# Side-chain swaps in an antibody Fv directed at an HPr-family phosphocarrier

The surface covered by the binder lay across neighbouring helices and adjoining loops of an HPr-family phosphocarrier protein from Ectothiorhodospiraceae. It combined hydrophobic side chains with both acidic and basic ones. All structures and outcomes described here were computed, and binding was never measured.

Target sequence: MNCQSEEHPQPNQGPTAVASQAMDIVNTLGLHARAAGKFSALAAEFPCQIRVTRGQRTVDGKSVMGLMMLAAGCGSQILVEAEGDQAEEALAALSRLVANGFDEGPGAPSPHPGDKGDD

Starting Fv: VH: QVQLVQSGAEVKKPGASVKVSCKASGYTFDYIYIHWVRQAPGQGLEWMGRILFEYGKTKYAPRLQDRVTMTRDTSTSTVYMELSSLRSEDTAVYYCAREMDPDGIAYWGQGTTVTVSS VL: DVVMTQSPLSLPVTLGQPASISCKSSQSLLDLLLYHNLHWFQQRPGQSPRRLIYKASNRDSGVPDRFSGSGSGTDFTLKISRVEAEDVGVYYCMQSLELPLTFGQGTRLEIK

In silico complex, binder last:
């Protein structure tokens, strides 16, 4: 048995597997500064590497500036890849955030009255 | 409307532990940090730590990390803060607070008075 | 840890007069998105804190327009253009750039 923990997994590896999921951008402003901030902050809670692709551009999912450069507007789709420990958990969490339009719902008083701060 | 309702006042002896609850109600999805901040009598505000409600990820203030534990129960929308090895200087009002967009603490619970006396 | 220093710590003010509270941080609070991660809270006697200003200069919902925030980098100011009786309380600045979150010592505003 070899030292294989540093290499990408063979079919028998769990925590080092690469996982991916396409996610649809559903909020009106898309992956703008505030949404990118929420995405990157959530991604940073997981130890895995996270990459986000739109078109020909792939960026670090833990980088706000990288995410903003994707220019992913409402109705576009991003591909999210996670590699390493907790990859599946990270994808599930990020998928939920994206599907909920980055938590801009009515229970969040900041985005409604006088708190439109994403310029 | 989001509301944070905390458990009632506690009186404890030095060396004991206290567990304060904070129930969140209203519309809550995905990504929510709940913070704990305390205020000793006549003093300012001290941040104790935070928990990412849905995933249980925690960060604690370095001064308290050996004594504080934050947990949550997603089925009841409740977070808990437990402080062990209590001392008289832990006498304070303990607040839970919800982080909001944009960043930072926005909504505060009513506070829970914890008194540590011999 | 980012140290937040408020001045003055005690601020007696005549009704109808302006008030100004300074908050200085030990390092810049500007983030990569060009937000200043500095926030102001008011704590009236016997109450929980209430956010007044977020991101240095943005008034929270329901906060009267006599409250304004300004500043950049390490130096921030909360101003009340005309103090009213209901403004009595303790005012705190807080930074959210880095953990642990840290507060200023508080400024007690009183009517003299």

Residues were numbered sequentially along each chain. Each trial modified the baseline, meaning the best design so far, which was initially the starting Fv.

## Trial 1. Heavy-chain position 57

With heavy-chain Lys57 to Ile, the Fv was expected to be a weaker binder. This CDR-H2 lysine had lain against target Glu45 and Phe46 and hydrogen-bonded to target Gln86. The variant could not be placed reliably, but isoleucine's shorter, nonpolar side chain presumably forfeited that bond.

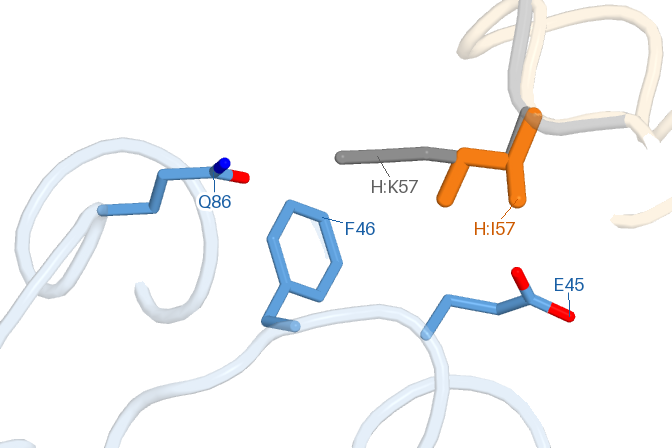
Heavy-chain Lys57 to Ile overlaid on the baseline pose, with the old side chain gray, the new one orange and target Glu45, Phe46 and Gln86 blue. Each close-up shows one of several predicted models, with close polar atoms joined by dashes; the text follows the consensus of the predictions, so the two can differ.

## Trial 2. Heavy-chain positions 30 and 57, light-chain position 32

Heavy-chain Asp30 to Tyr and Lys57 to Leu, with light-chain Leu32 to Met, gave an expected weaker binder. The heavy-chain aspartate, in CDR-H1, had formed a salt bridge with target Arg96, whereas the light-chain leucine had only grazed target Met65. No dependable pose emerged, so the loss of charged heavy-chain groups remained a tentative explanation.

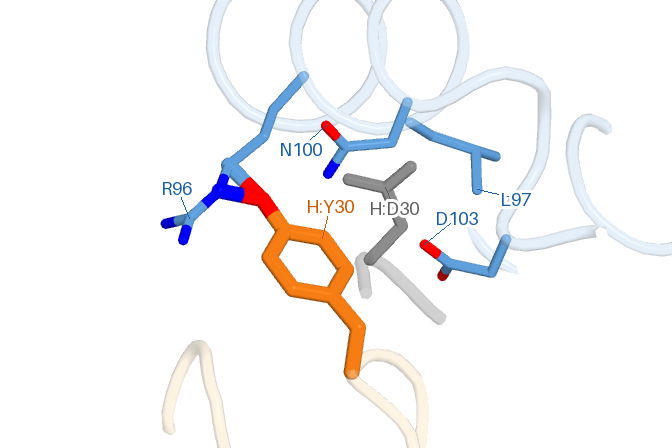
Heavy-chain Asp30 to Tyr near target Arg96, Leu97, Asn100 and Asp103.

## Trial 3. Heavy-chain positions 31 and 52, light-chain position 61

Combining heavy-chain Tyr31 to Phe and Leu52 to Asp with light-chain Ser61 to Lys was expected to weaken binding. Heavy-chain Tyr31 had rested on target Leu42 and Leu97, and heavy-chain Leu52 on target Glu45, while the serine was peripheral. The new contacts were uncertain, although an aspartate beside target Glu45 could have caused repulsion.

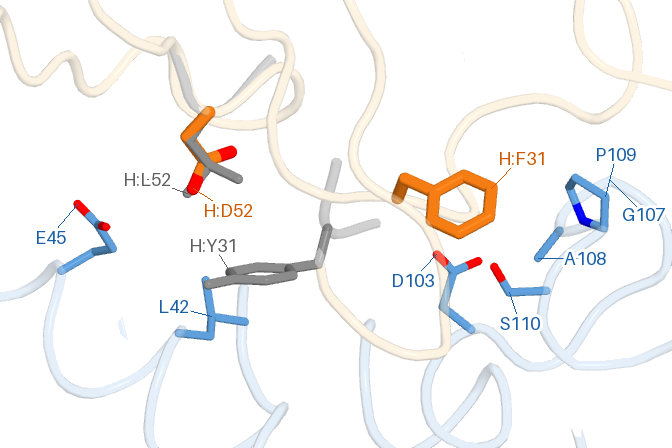
Heavy-chain Tyr31 to Phe and Leu52 to Asp overlaid on the baseline pose, near target Leu42 and Glu45.

## Trial 4. Heavy-chain positions 30 and 50

The variant carrying heavy-chain Asp30 to Pro and Arg50 to Tyr was expected to be a weaker binder. The original residues had formed salt bridges with target Arg96 and Glu45, respectively. Neutral replacements could not preserve these pairings, a plausible cost, though the variant's placement was unresolved.

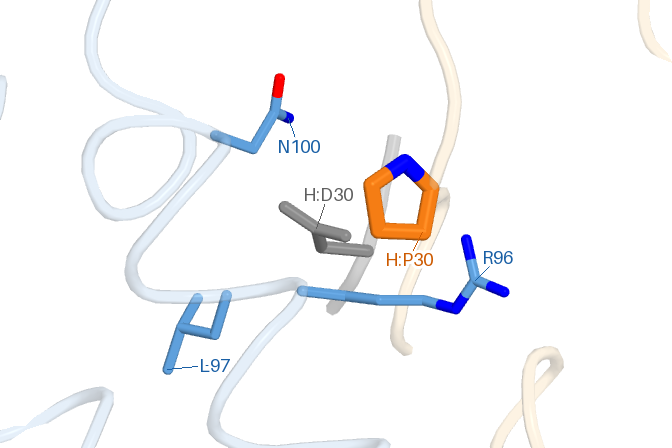
Heavy-chain Asp30 to Pro beside target Arg96, Leu97 and Asn100.

## Trial 5. Heavy-chain positions 29 and 55, light-chain position 33

For heavy-chain Phe29 to Ser and Tyr55 to Phe, plus light-chain Leu33 to Phe, the expectation was a weaker binder. Heavy-chain Phe29 had skimmed target Asp103, heavy-chain Tyr55 had covered target Leu42 and Ala93, and light-chain Leu33 had met target Val64. Without a trustworthy new pose, the contacts did not explain the decline.

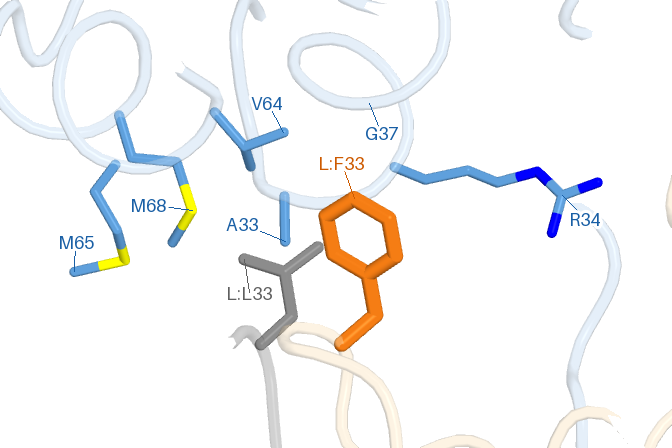
Light-chain Leu33 to Phe near target Ala33, Arg34, Val64 and Met65.

## Trial 6. Heavy-chain position 30, light-chain position 35

Heavy-chain Asp30 to Thr and light-chain Tyr35 to Glu produced an expected stronger binder, which became the baseline. In a shifted pose, the threonine still lay against target Arg96 and, in place of the salt bridge, made backbone and side-chain hydrogen bonds to target Asp103. A small neutral hydroxyl group may have suited this spot between opposite charges. Light-chain position 35 had no persistent contact before or after, but the swaps' effects could not be separated.

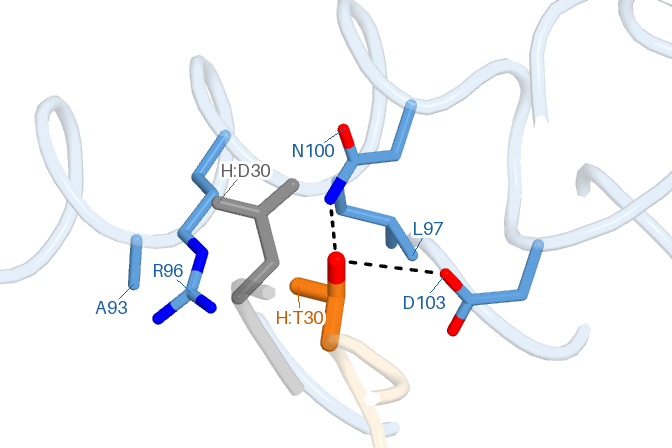
Heavy-chain Asp30 to Thr among target Arg96, Leu97, Asn100 and Asp103.

## Trial 7. Heavy-chain positions 30, 54 and 100

Together, heavy-chain Thr30 to Lys, Glu54 to Tyr and Met100 to Tyr were expected to make a much weaker binder. The threonine had bonded to target Asp103, the glutamate had paired with target Arg96, and the methionine had scarcely reached target Asp118. No reliable complex was obtained, but adding a positive charge and removing a negative one near that arginine was probably unfavorable.

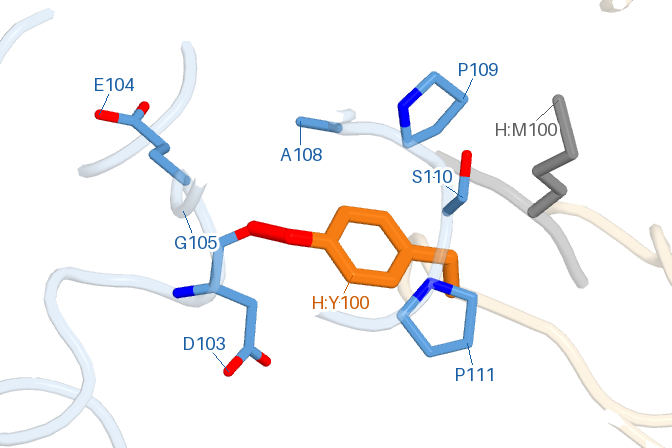
Heavy-chain Met100 to Tyr near target Asp103, Pro109, Ser110 and Pro111.

## Trial 8. Heavy-chain positions 33 and 107

After heavy-chain Tyr33 to Asn and Tyr107 to Ser, a far weaker binder was expected. Heavy-chain Tyr33 had pressed against target Glu45 and hydrogen-bonded to it, while heavy-chain Tyr107 had no consistent partner. Asparagine may have been too short to reach the glutamate, although the variant's pose was uncertain.

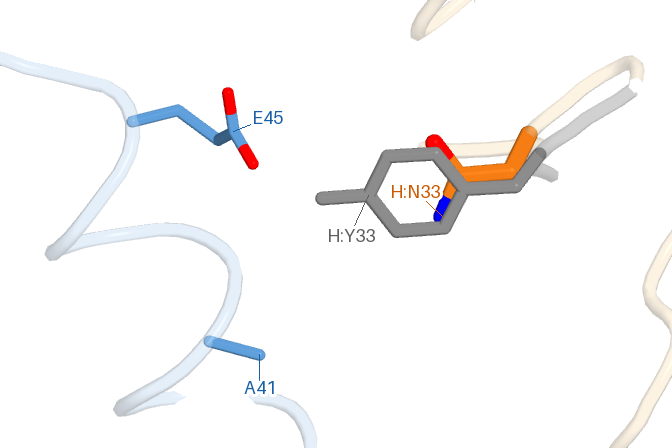
Heavy-chain Tyr33 to Asn beside target Ala41 and Glu45.

## Trial 9. Heavy-chain position 57

Heavy-chain Lys57 to Ile, now applied to the trial 6 baseline, was expected to yield a much weaker binder. The lysine had again contacted target Glu45, Phe46 and Gln86, and the variant again lacked a settled pose. Agreement across backgrounds suggested that this site preferred a long, positively charged hydrogen-bond donor.

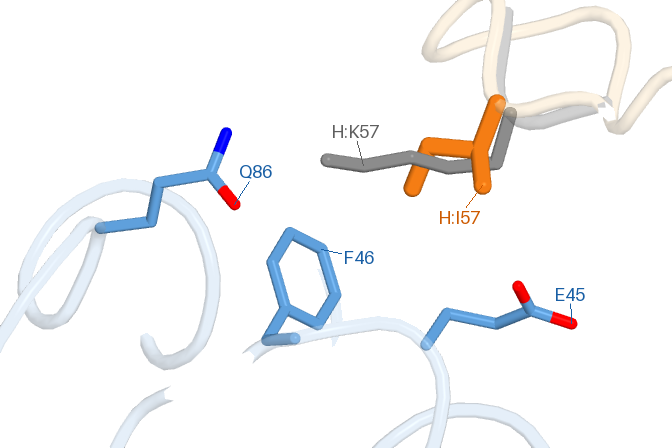
Heavy-chain Lys57 to Ile with target Glu45, Phe46 and Gln86.

## Trial 10. Heavy-chain positions 27, 101 and 102

The Fv with heavy-chain Tyr27 to Trp, Asp101 to Glu and Pro102 to Leu was expected to be a stronger binder and was carried forward. In CDR-H3, the proline had only brushed target Arg34, whereas the leucine settled against target Gly37 and Lys38. The glutamate kept the salt bridge to target Lys38 but lost that to target Arg34. As the pose shifted, it and heavy-chain Met100 reached target Pro111. The tryptophan made no lasting contact, where tyrosine had grazed target Lys116. Added packing may have helped, but no swap was isolated.

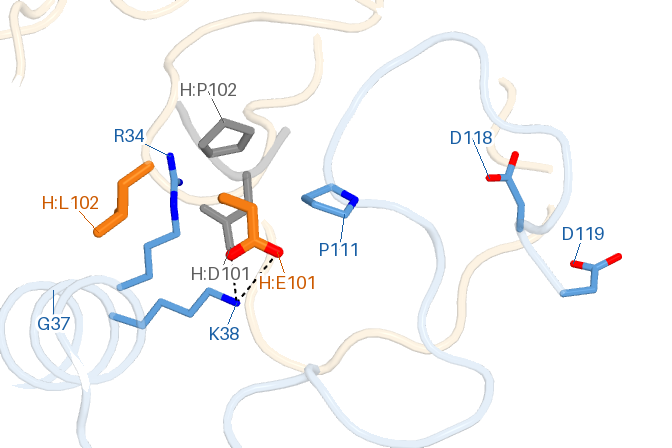
Heavy-chain Asp101 to Glu and Pro102 to Leu near target Arg34, Gly37, Lys38 and Pro111.

## Trial 11. Heavy-chain position 102, light-chain position 60

Pairing heavy-chain Leu102 to Trp with light-chain Asp60 to Met gave an expected weaker binder. The tryptophan stayed on target Lys38 but exchanged target Gly37 for Ala41. The light-chain aspartate had rested on target Pro113, whereas methionine hardly reached target His112. Heavy-chain Phe29 and Tyr55 also lost their packing against target Pro109 and Leu42, respectively, suggesting a wider disturbance.

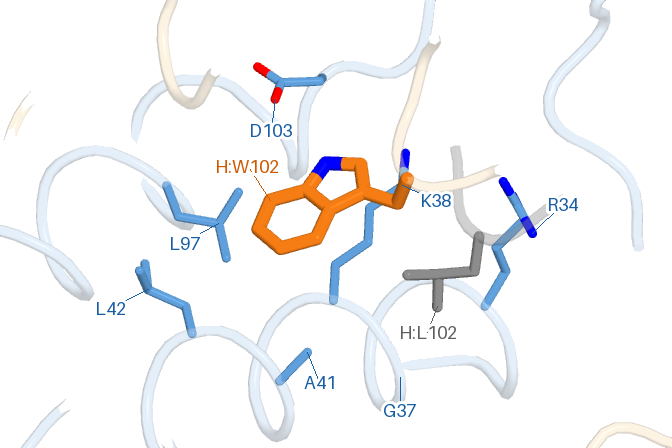
Heavy-chain Leu102 to Trp beside target Gly37, Lys38 and Ala41.

## Trial 12. Heavy-chain position 101

Heavy-chain Glu101 to Asp was expected to make a much stronger binder, and this variant became the baseline. The restored aspartate gave up packing against target Lys38 and Pro111, but formed salt bridges with target Arg34 and Lys38 and a backbone hydrogen bond to the arginine. Heavy-chain Thr30 also gained hydrogen bonds to target Arg96 and Asn100 and contact with target Leu97. The shorter acid apparently fitted better, implying that trial 10 had advanced despite its glutamate.

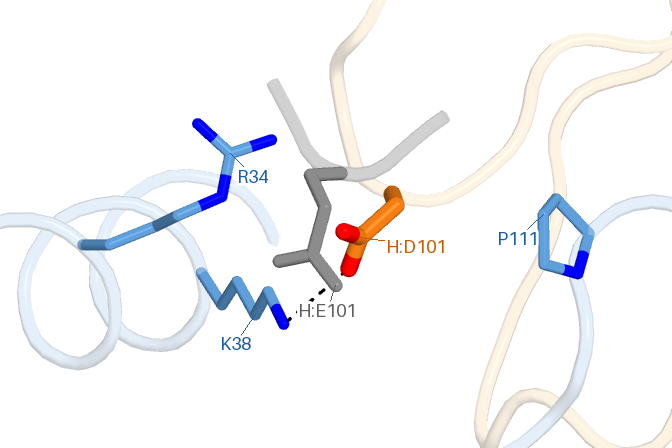
Heavy-chain Glu101 to Asp with target Arg34, Lys38 and Pro111.

## Trial 13. Heavy-chain positions 30 and 107, light-chain position 59

With heavy-chain Thr30 to Leu and Tyr107 to Asp, plus light-chain Arg59 to Asn, the design was expected to be a far weaker binder. Leucine retained the backbone hydrogen bond to target Asp103 but lost threonine's other hydrogen bonds. The pose moved, rearranging the contacts of heavy-chain Tyr31 and separating heavy-chain Tyr55 from target Phe46. The other swapped positions had little or no target contact, making the missing hydroxyl a likely but unproven cause.

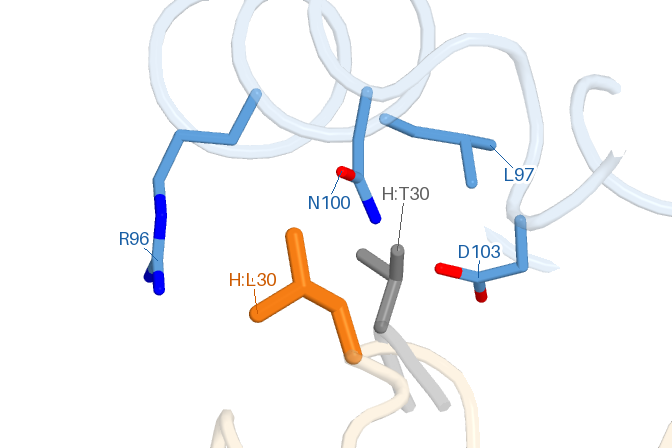
Heavy-chain Thr30 to Leu near target Arg96, Leu97, Asn100 and Asp103.

## Trial 14. Heavy-chain position 101

For heavy-chain Asp101 to Met, a much weaker binder was expected. Methionine preserved the backbone hydrogen bond to target Arg34 and lay against target Lys38, but could form no salt bridges. Heavy-chain Thr30 and Tyr31 lost contacts too. Alongside trial 12, this suggested that both charge and length mattered here.

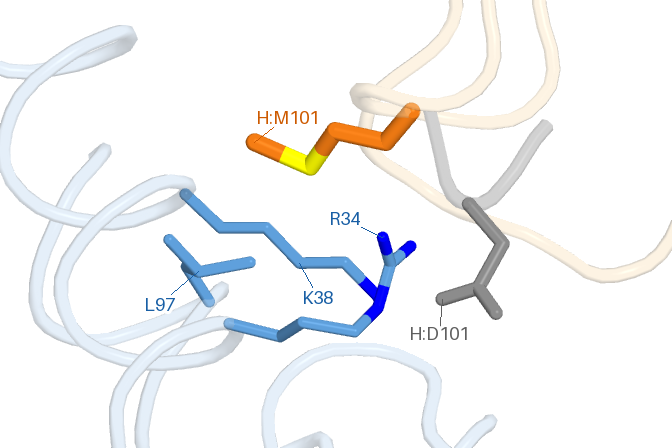
Heavy-chain Asp101 to Met near target Arg34 and Lys38.

## The final design and the target's preferences

The trial 12 design was best overall and was expected to be a much stronger binder than the start. It retained heavy-chain Tyr27 to Trp, Asp30 to Thr and Pro102 to Leu, and light-chain Tyr35 to Glu.

Final Fv: VH: QVQLVQSGAEVKKPGASVKVSCKASGWTFTYIYIHWVRQAPGQGLEWMGRILFEYGKTKYAPRLQDRVTMTRDTSTSTVYMELSSLRSEDTAVYYCAREMDLDGIAYWGQGTTVTVSS VL: DVVMTQSPLSLPVTLGQPASISCKSSQSLLDLLLEHNLHWFQQRPGQSPRRLIYKASNRDSGVPDRFSGSGSGTDFTLKISRVEAEDVGVYYCMQSLELPLTFGQGTRLEIK

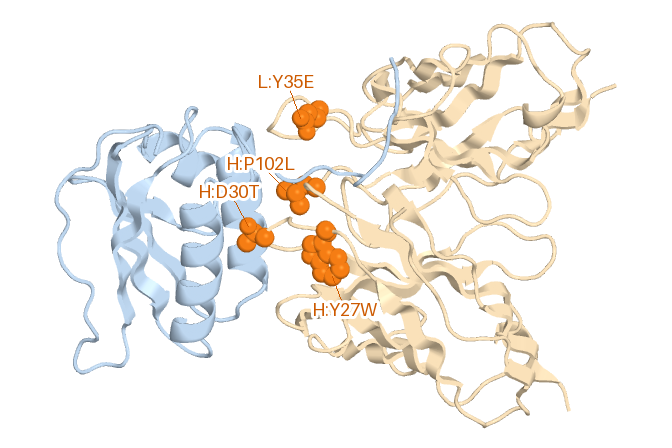
The final complex, with the target pale blue, the binder pale orange and side chains differing from the start as orange spheres.

The predictions favored a short acid at heavy-chain position 101, facing target Arg34 and Lys38, and a lysine at heavy-chain position 57, beside target Glu45 and Gln86. Single swaps supported both preferences. In the final model, heavy-chain Asp103 and light-chain Glu35 also paired with target Arg34.

Less directly, combined swaps favored a small hydroxyl-bearing residue at heavy-chain position 30 and a medium-sized hydrophobic one at 102. They also supported keeping heavy-chain Tyr33, Arg50 and Leu52 around target Glu45, and heavy-chain Tyr31 and Tyr55 over target Leu42. The predictions disfavored designs that lengthened or neutralized heavy-chain Asp101, enlarged heavy-chain Thr30 or Leu102, or deprived target Glu45 of its polar partners.